Scientist: The target is an endonuclease, or possibly one domain of it: MIHPKLEIVPTDSCIEWTGAHHKNGYGVISLNRKVAHELGVSRVQFVHRASYMQHKGPIPSGLVVRHTCDNKRCYNPEHLLLGTQKDNADDAVERGLSKRN

The starting nanobody, numbered sequentially along its chain, is: QVQLVESGGGLVQAGGSLRLSCAASGFSISKLNPRWYRQAPGKEREWVAAIYSGNGKTYYADSVKGRFTISRDNAKNTVYLQMNSLKPEDTAVYYCNVRKDEIGRGPYDYWGQGTQVTVSA

Colleague: Every structure and binding effect here comes from computation, not measurement.

Scientist: What does Gly104 to Ser do in the nanobody's CDR3?

Colleague: The mutant ranks about the same. Gly104 only grazes the target's Asp87, and serine finds no lasting partner, so its hydroxyl seems to add nothing. The starting sequence remains the best design so far.

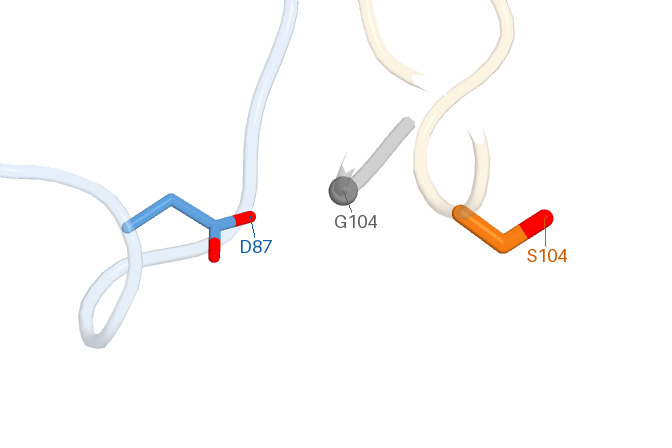
Gly104 to Ser near target Asp87, with old side chains in gray, new ones in orange and target residues in blue. In every panel, a dashed line is a polar contact in that particular model; only those that persist from model to model count as bonds in the text.

Scientist: And Tyr52 to Asp, in CDR2?

Colleague: It is predicted to bind worse. The tyrosine nestles against target Pro10, His55, Lys56 and Pro77 and hydrogen-bonds to Glu78. With aspartate the nanobody sits differently, and the new residue touches target Leu81 and Leu82, hydrogen-bonding to the Leu82 backbone and the target's own Tyr52. A short, charged side chain probably cannot fill the ring's place.

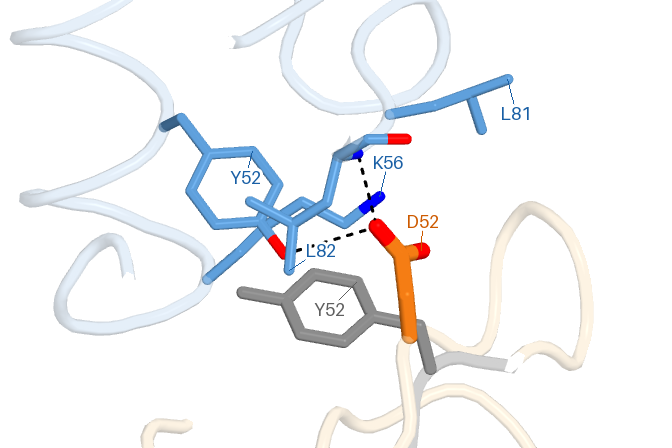
Tyr52 to Asp, with the old binder laid onto the new pose, beside target Tyr52, Lys56, Leu81 and Leu82.

Scientist: What about Tyr59 to Asn, also in CDR2?

Colleague: That mutant ranks far lower. Tyr59 rests against target Pro10, and with asparagine the complex has no reliable predicted arrangement. Aromatic rings stack well on proline, so losing that surface may contribute.

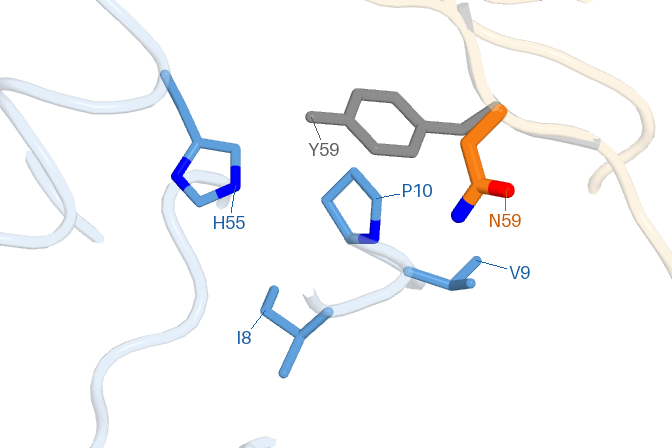
Tyr59 to Asn, laid onto the earlier pose, with target Ile8, Val9, Pro10 and His55.

Scientist: Back at position 52, how does Tyr52 to Lys fare?

Colleague: It is far inferior by the score, and its placement on the target is uncertain. Lysine could in principle pair with target Glu78, but it lacks a flat face for the prolines and histidine. Since both charges do worse, I infer that this site favors the neutral ring.

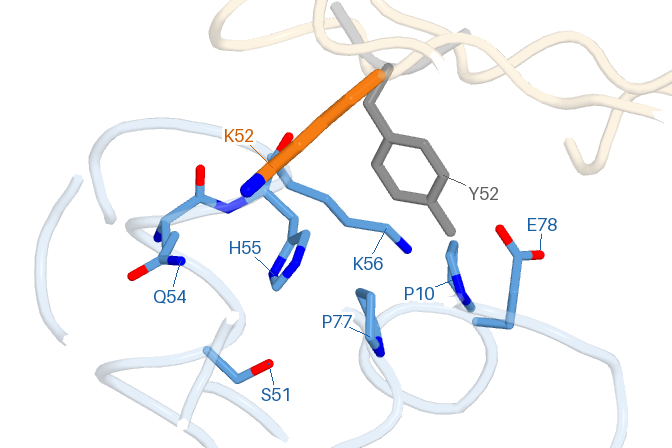
Tyr52 to Lys, laid onto the earlier pose, among target Pro10, His55, Lys56, Pro77 and Glu78.

Scientist: Take Asn55 to Leu, in the same loop.

Colleague: The modelled interaction gets weaker. The asparagine just brushes target Gln54 and His55, whereas leucine leans on His55 and Gly57. The binder's Tyr52 and Tyr59 also gain contacts, but its Lys57 loses a salt bridge to target Glu7, and its Ile103 leaves target Gly83. Those losses may outweigh the added packing.

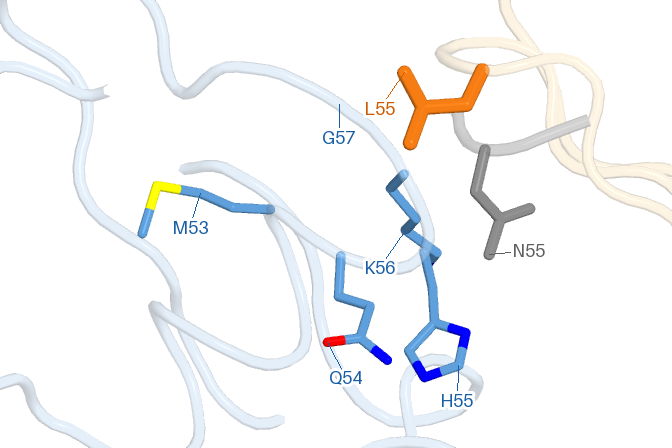
Asn55 to Leu beside the target stretch from Met53 to Gly57.

Scientist: What happens with Arg99 to Leu, in CDR3?

Colleague: It is predicted to weaken binding greatly, leaving no trustworthy pose. Arg99 hydrogen-bonds to the backbone of target Glu78, in an acidic patch. Leucine offers neither a side-chain hydrogen bond nor a positive charge, and either loss could matter.

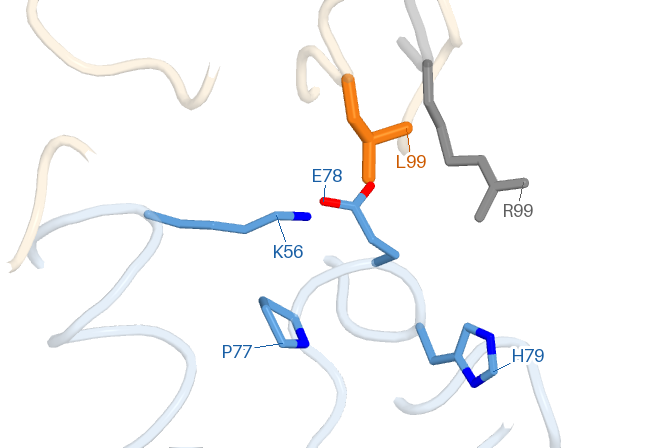
Arg99 to Leu with target Lys56, Pro77, Glu78 and His79.

Scientist: How about Tyr59 to Glu?

Colleague: This one ranks far lower, with no dependable placement. The ring against target Pro10 is gone, and an acid may be unwelcome in a region that includes the target's Glu7.

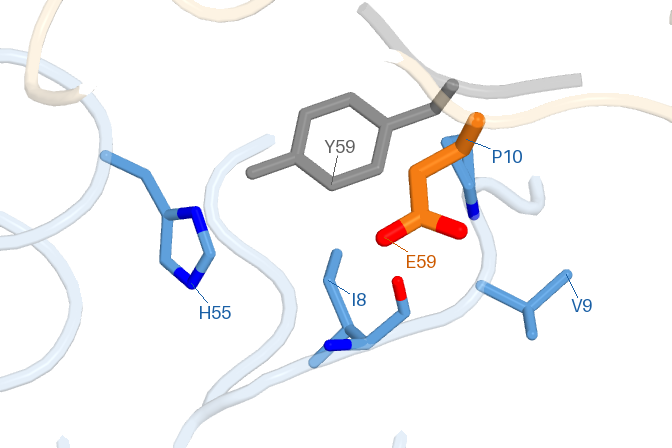
Tyr59 to Glu near target Ile8, Val9, Pro10 and His55.

Scientist: And Tyr59 to Phe?

Colleague: It too is predicted to bind far worse, and its pose is uncertain. Phenylalanine keeps the ring and drops only the hydroxyl, so having a ring for target Pro10 cannot be the whole story. The hydroxyl seems to matter, though the contacts don't show why. The starting sequence is still the best design so far.

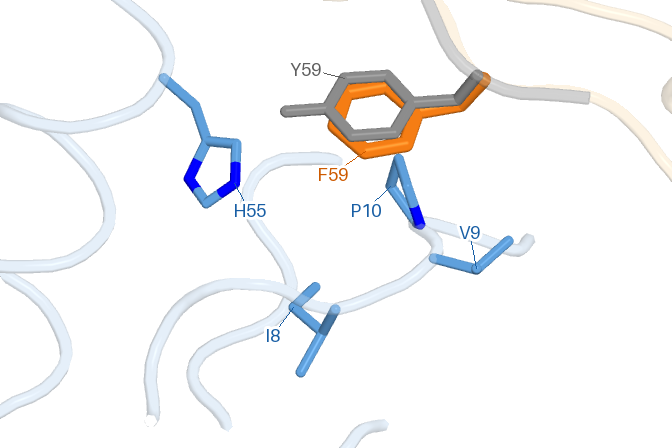
Tyr59 to Phe near target Ile8, Val9, Pro10 and His55.

Scientist: What if Asn33 to Asp in CDR1 comes together with Gly54 to Tyr in CDR2?

Colleague: The double mutant ranks higher and becomes the best design so far. Gly54 hardly reaches the target, while tyrosine spreads across its His55, Lys56, Gly57 and Pro58. Residue 33 only skims target Lys56, before and after. The binder's Gly104 backbone gains a hydrogen bond to target Asp87, while its Arg35 and Ile103 lose some packing. The new ring is a plausible contributor, but this mutant cannot separate the two mutations.

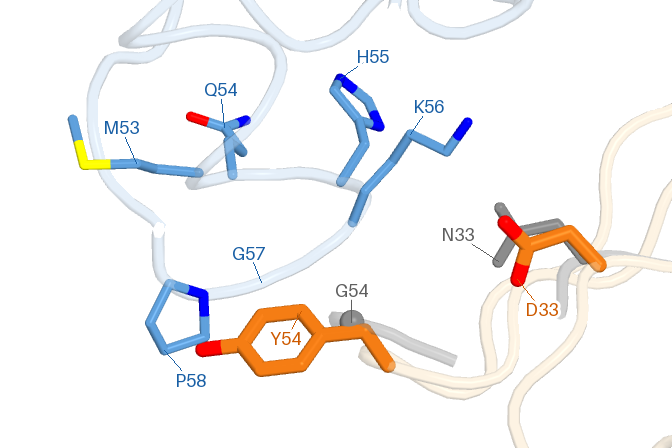
Gly54 to Tyr and Asn33 to Asp, with the target stretch from Met53 to Pro58.

Scientist: On that background, what does Asp101 to Glu do in CDR3?

Colleague: Predicted binding is essentially unchanged. Aspartate lies against target Leu81. The longer glutamate keeps that contact, reaches Leu82, forms a salt bridge with Lys56, and hydrogen-bonds to the target's Tyr52 and Leu82 backbone. The cost of taking a flexible, charged group out of water may cancel these gains. Asp101 stays.

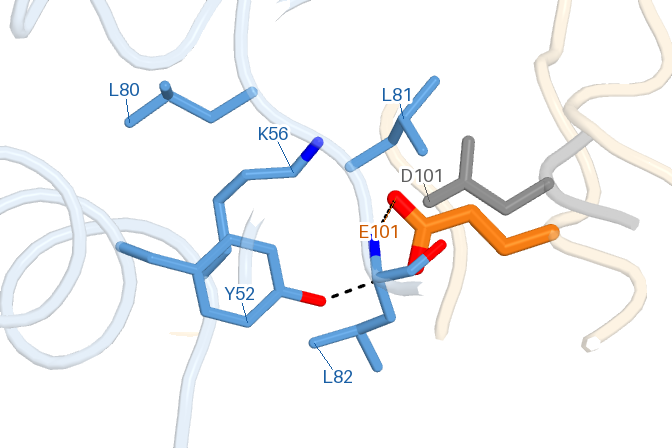
Asp101 to Glu among target Tyr52, Lys56, Leu80, Leu81 and Leu82.

Scientist: What about Tyr59 to Lys?

Colleague: It is inferior by the score. Here the tyrosine covers target Val9 and Pro10. Lysine still touches Pro10 and adds a salt bridge to Glu7 and a hydrogen bond to the Ile8 backbone, but the binder's Tyr52 and Tyr54 both come away from target His55. Tyr59 may help seat the whole loop in a way that none of its replacements does.

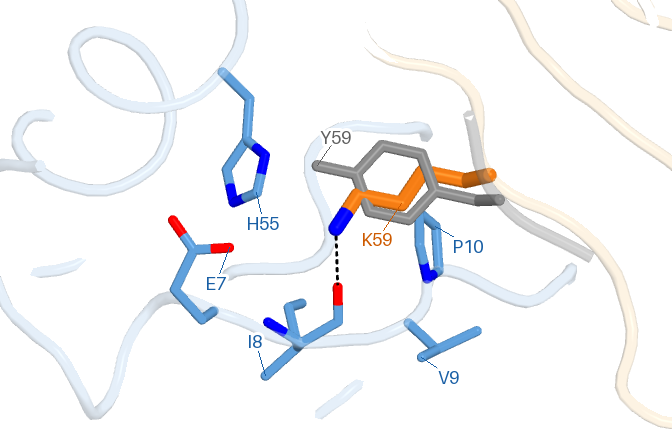
Tyr59 to Lys with target Glu7, Ile8, Val9, Pro10 and His55.

Scientist: How does Asn55 to Leu behave now that Asp33 and Tyr54 are present?

Colleague: It ranks about level with the best design so far and is not kept. Asparagine's faint touch on target Gln54 and His55 gives way to no persistent contact, though the binder's Tyr59 now meets His55. The same mutation ranked lower earlier, so its effect apparently depends on the surrounding residues.

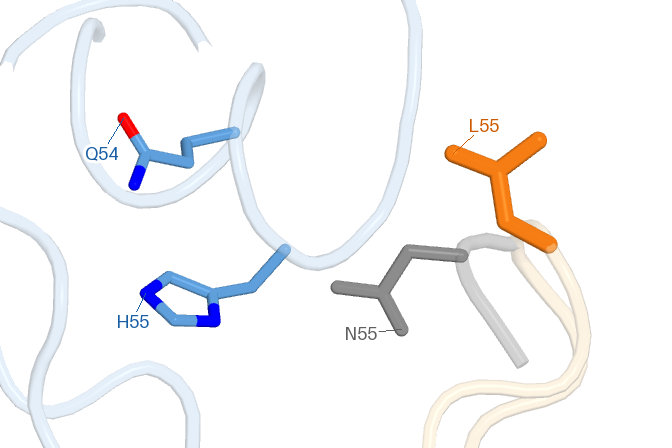
Asn55 to Leu beside target Gln54 and His55.

Scientist: And Asn55 to Thr?

Colleague: That is predicted to strengthen binding, and it becomes the best design so far. Threonine settles against target His55, which asparagine only brushed. Leucine also reached that histidine in the starting background, but with losses elsewhere. Perhaps the compact, branched threonine makes the contact without disturbing its neighbors.

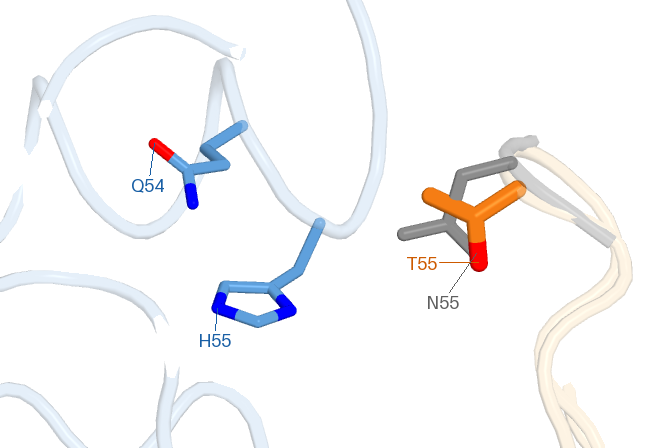
Asn55 to Thr beside target Gln54 and His55.

Scientist: From there, what does Thr55 to Glu do?

Colleague: The modelled interaction weakens, so threonine stays. Glutamate gives up target His55 and finds no stable partner. The binder's Lys57 gains a hydrogen bond to the target's Gln54 backbone, but in CDR3, Asp101 loses one to the Leu82 backbone, and Ile103 slips off target Leu63 and Leu82. A long, charged side chain seems a poor match here.

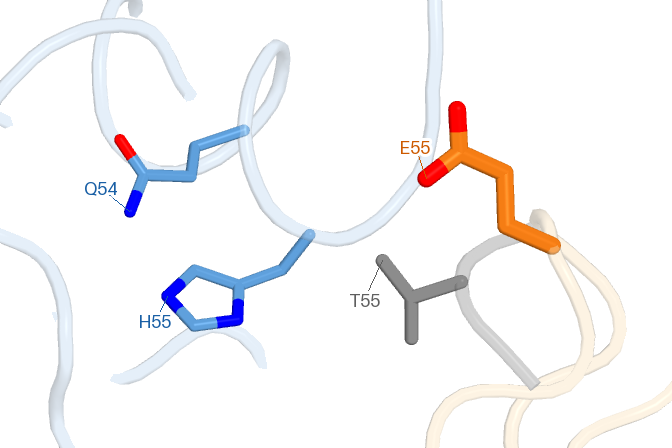
Thr55 to Glu beside target Gln54 and His55.

Scientist: What about Gly106 to Trp, in CDR3?

Colleague: The ranking hardly moves. Glycine only grazes target Arg66, while tryptophan lies across Thr68, Asp91 and Arg95. Meanwhile, the binder loses contacts that the best design so far has, including a salt bridge from Asp33 to target Lys56 and the Asp101 hydrogen bond to the Leu82 backbone. The bulky ring appears to trade one set of contacts for another, and Gly106 stays.

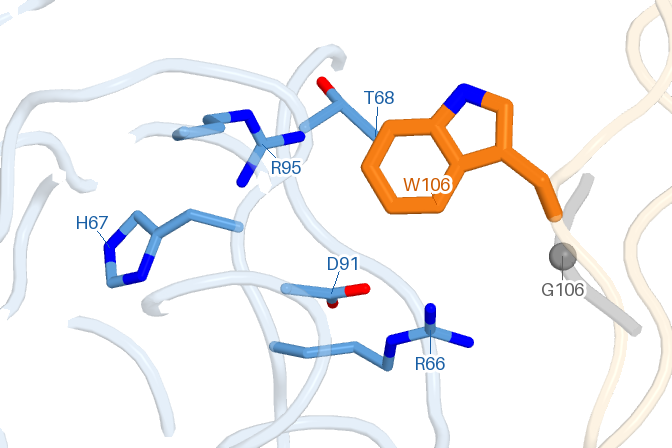
Gly106 to Trp among target Arg66, His67, Thr68, Asp91 and Arg95.

Scientist: And its neighbor, Pro107 to Arg?

Colleague: This mutant is superior by the score and is now the best design so far. Proline sits against target Leu81, whereas arginine hydrogen-bonds to the backbone at Glu78 and Leu80. The binder's Arg35 gains a hydrogen bond to the target's Pro10 backbone and a salt bridge to Asp12. There are costs, as Arg99 and Asp101 lose their hydrogen bonds to the target backbone, and Asp33 comes close to the like-charged Glu78. Arginine's reach and multiple donors probably suit the backbone carbonyls in this acidic region.

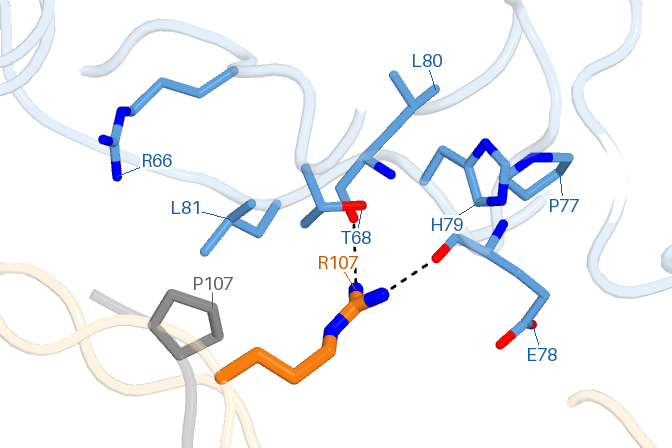
Pro107 to Arg with target Arg66, Thr68 and the stretch from Pro77 to Leu81.

Scientist: What does Tyr54 to Glu do?

Colleague: It is predicted to bind far worse. Glutamate still touches target Lys56 and Pro58 but loses His55 and Gly57. The binder's Thr55 and Lys57 pick up hydrogen bonds to the target backbone, while Asp33 loses its salt bridge to Lys56 and Arg35 its bond to Pro10. Even beside a lysine, a broad ring seems to serve better than an acid. This supports a role for Tyr54, although it doesn't tell us what Asp33 contributes.

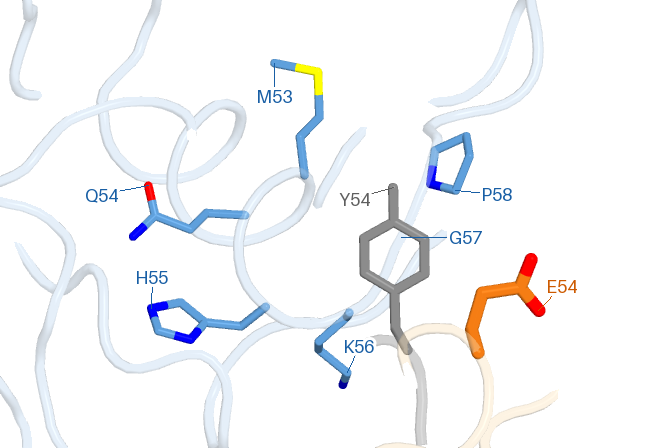
Tyr54 to Glu along the target stretch from Met53 to Pro58.

Scientist: Which design comes out best overall?

Colleague: The one carrying Asn33 to Asp, Gly54 to Tyr, Asn55 to Thr and Pro107 to Arg. It ranks far higher than the start, and its interface is predicted with confidence.

Its sequence is: QVQLVESGGGLVQAGGSLRLSCAASGFSISKLDPRWYRQAPGKEREWVAAIYSYTGKTYYADSVKGRFTISRDNAKNTVYLQMNSLKPEDTAVYYCNVRKDEIGRGRYDYWGQGTQVTVSA

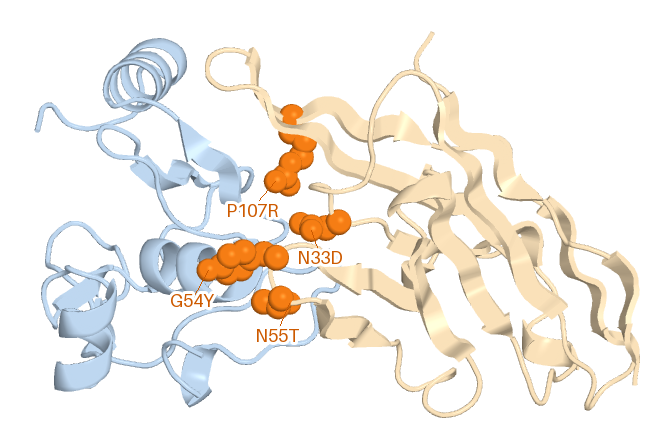
The final complex, with the target in pale blue, the binder in pale orange and side chains that differ from the start as orange spheres.

Scientist: So what does this target want from a binder?

Colleague: The predictions favor tyrosines at binder positions 52, 54 and 59, covering target Pro10, Pro77 and the His55 to Pro58 stretch, with a compact threonine at 55. They also favor arginines facing the acidic patch, with Arg35 and Arg99 pairing with target Asp12 and Glu78 in the final model, and Arg107 bonding to the nearby backbone.

Around that core, framework residues Tyr37 and Trp47 meet target Asp12, Val9 and Thr11, while Asp101 and Ile103 lie against target Leu81 and Leu63. The binder's Lys57 pairs with target Glu7, and its Asp33 with Lys56. These appear in the model, but their individual worth is not established.

The predictions argue against charged replacements for the three tyrosines, even phenylalanine at 59, an acid at 55 and leucine at 99. Larger side chains at 101, 104 and 106 bring no predicted gain, so judge any new contact by what the rest of the interface gives up for it.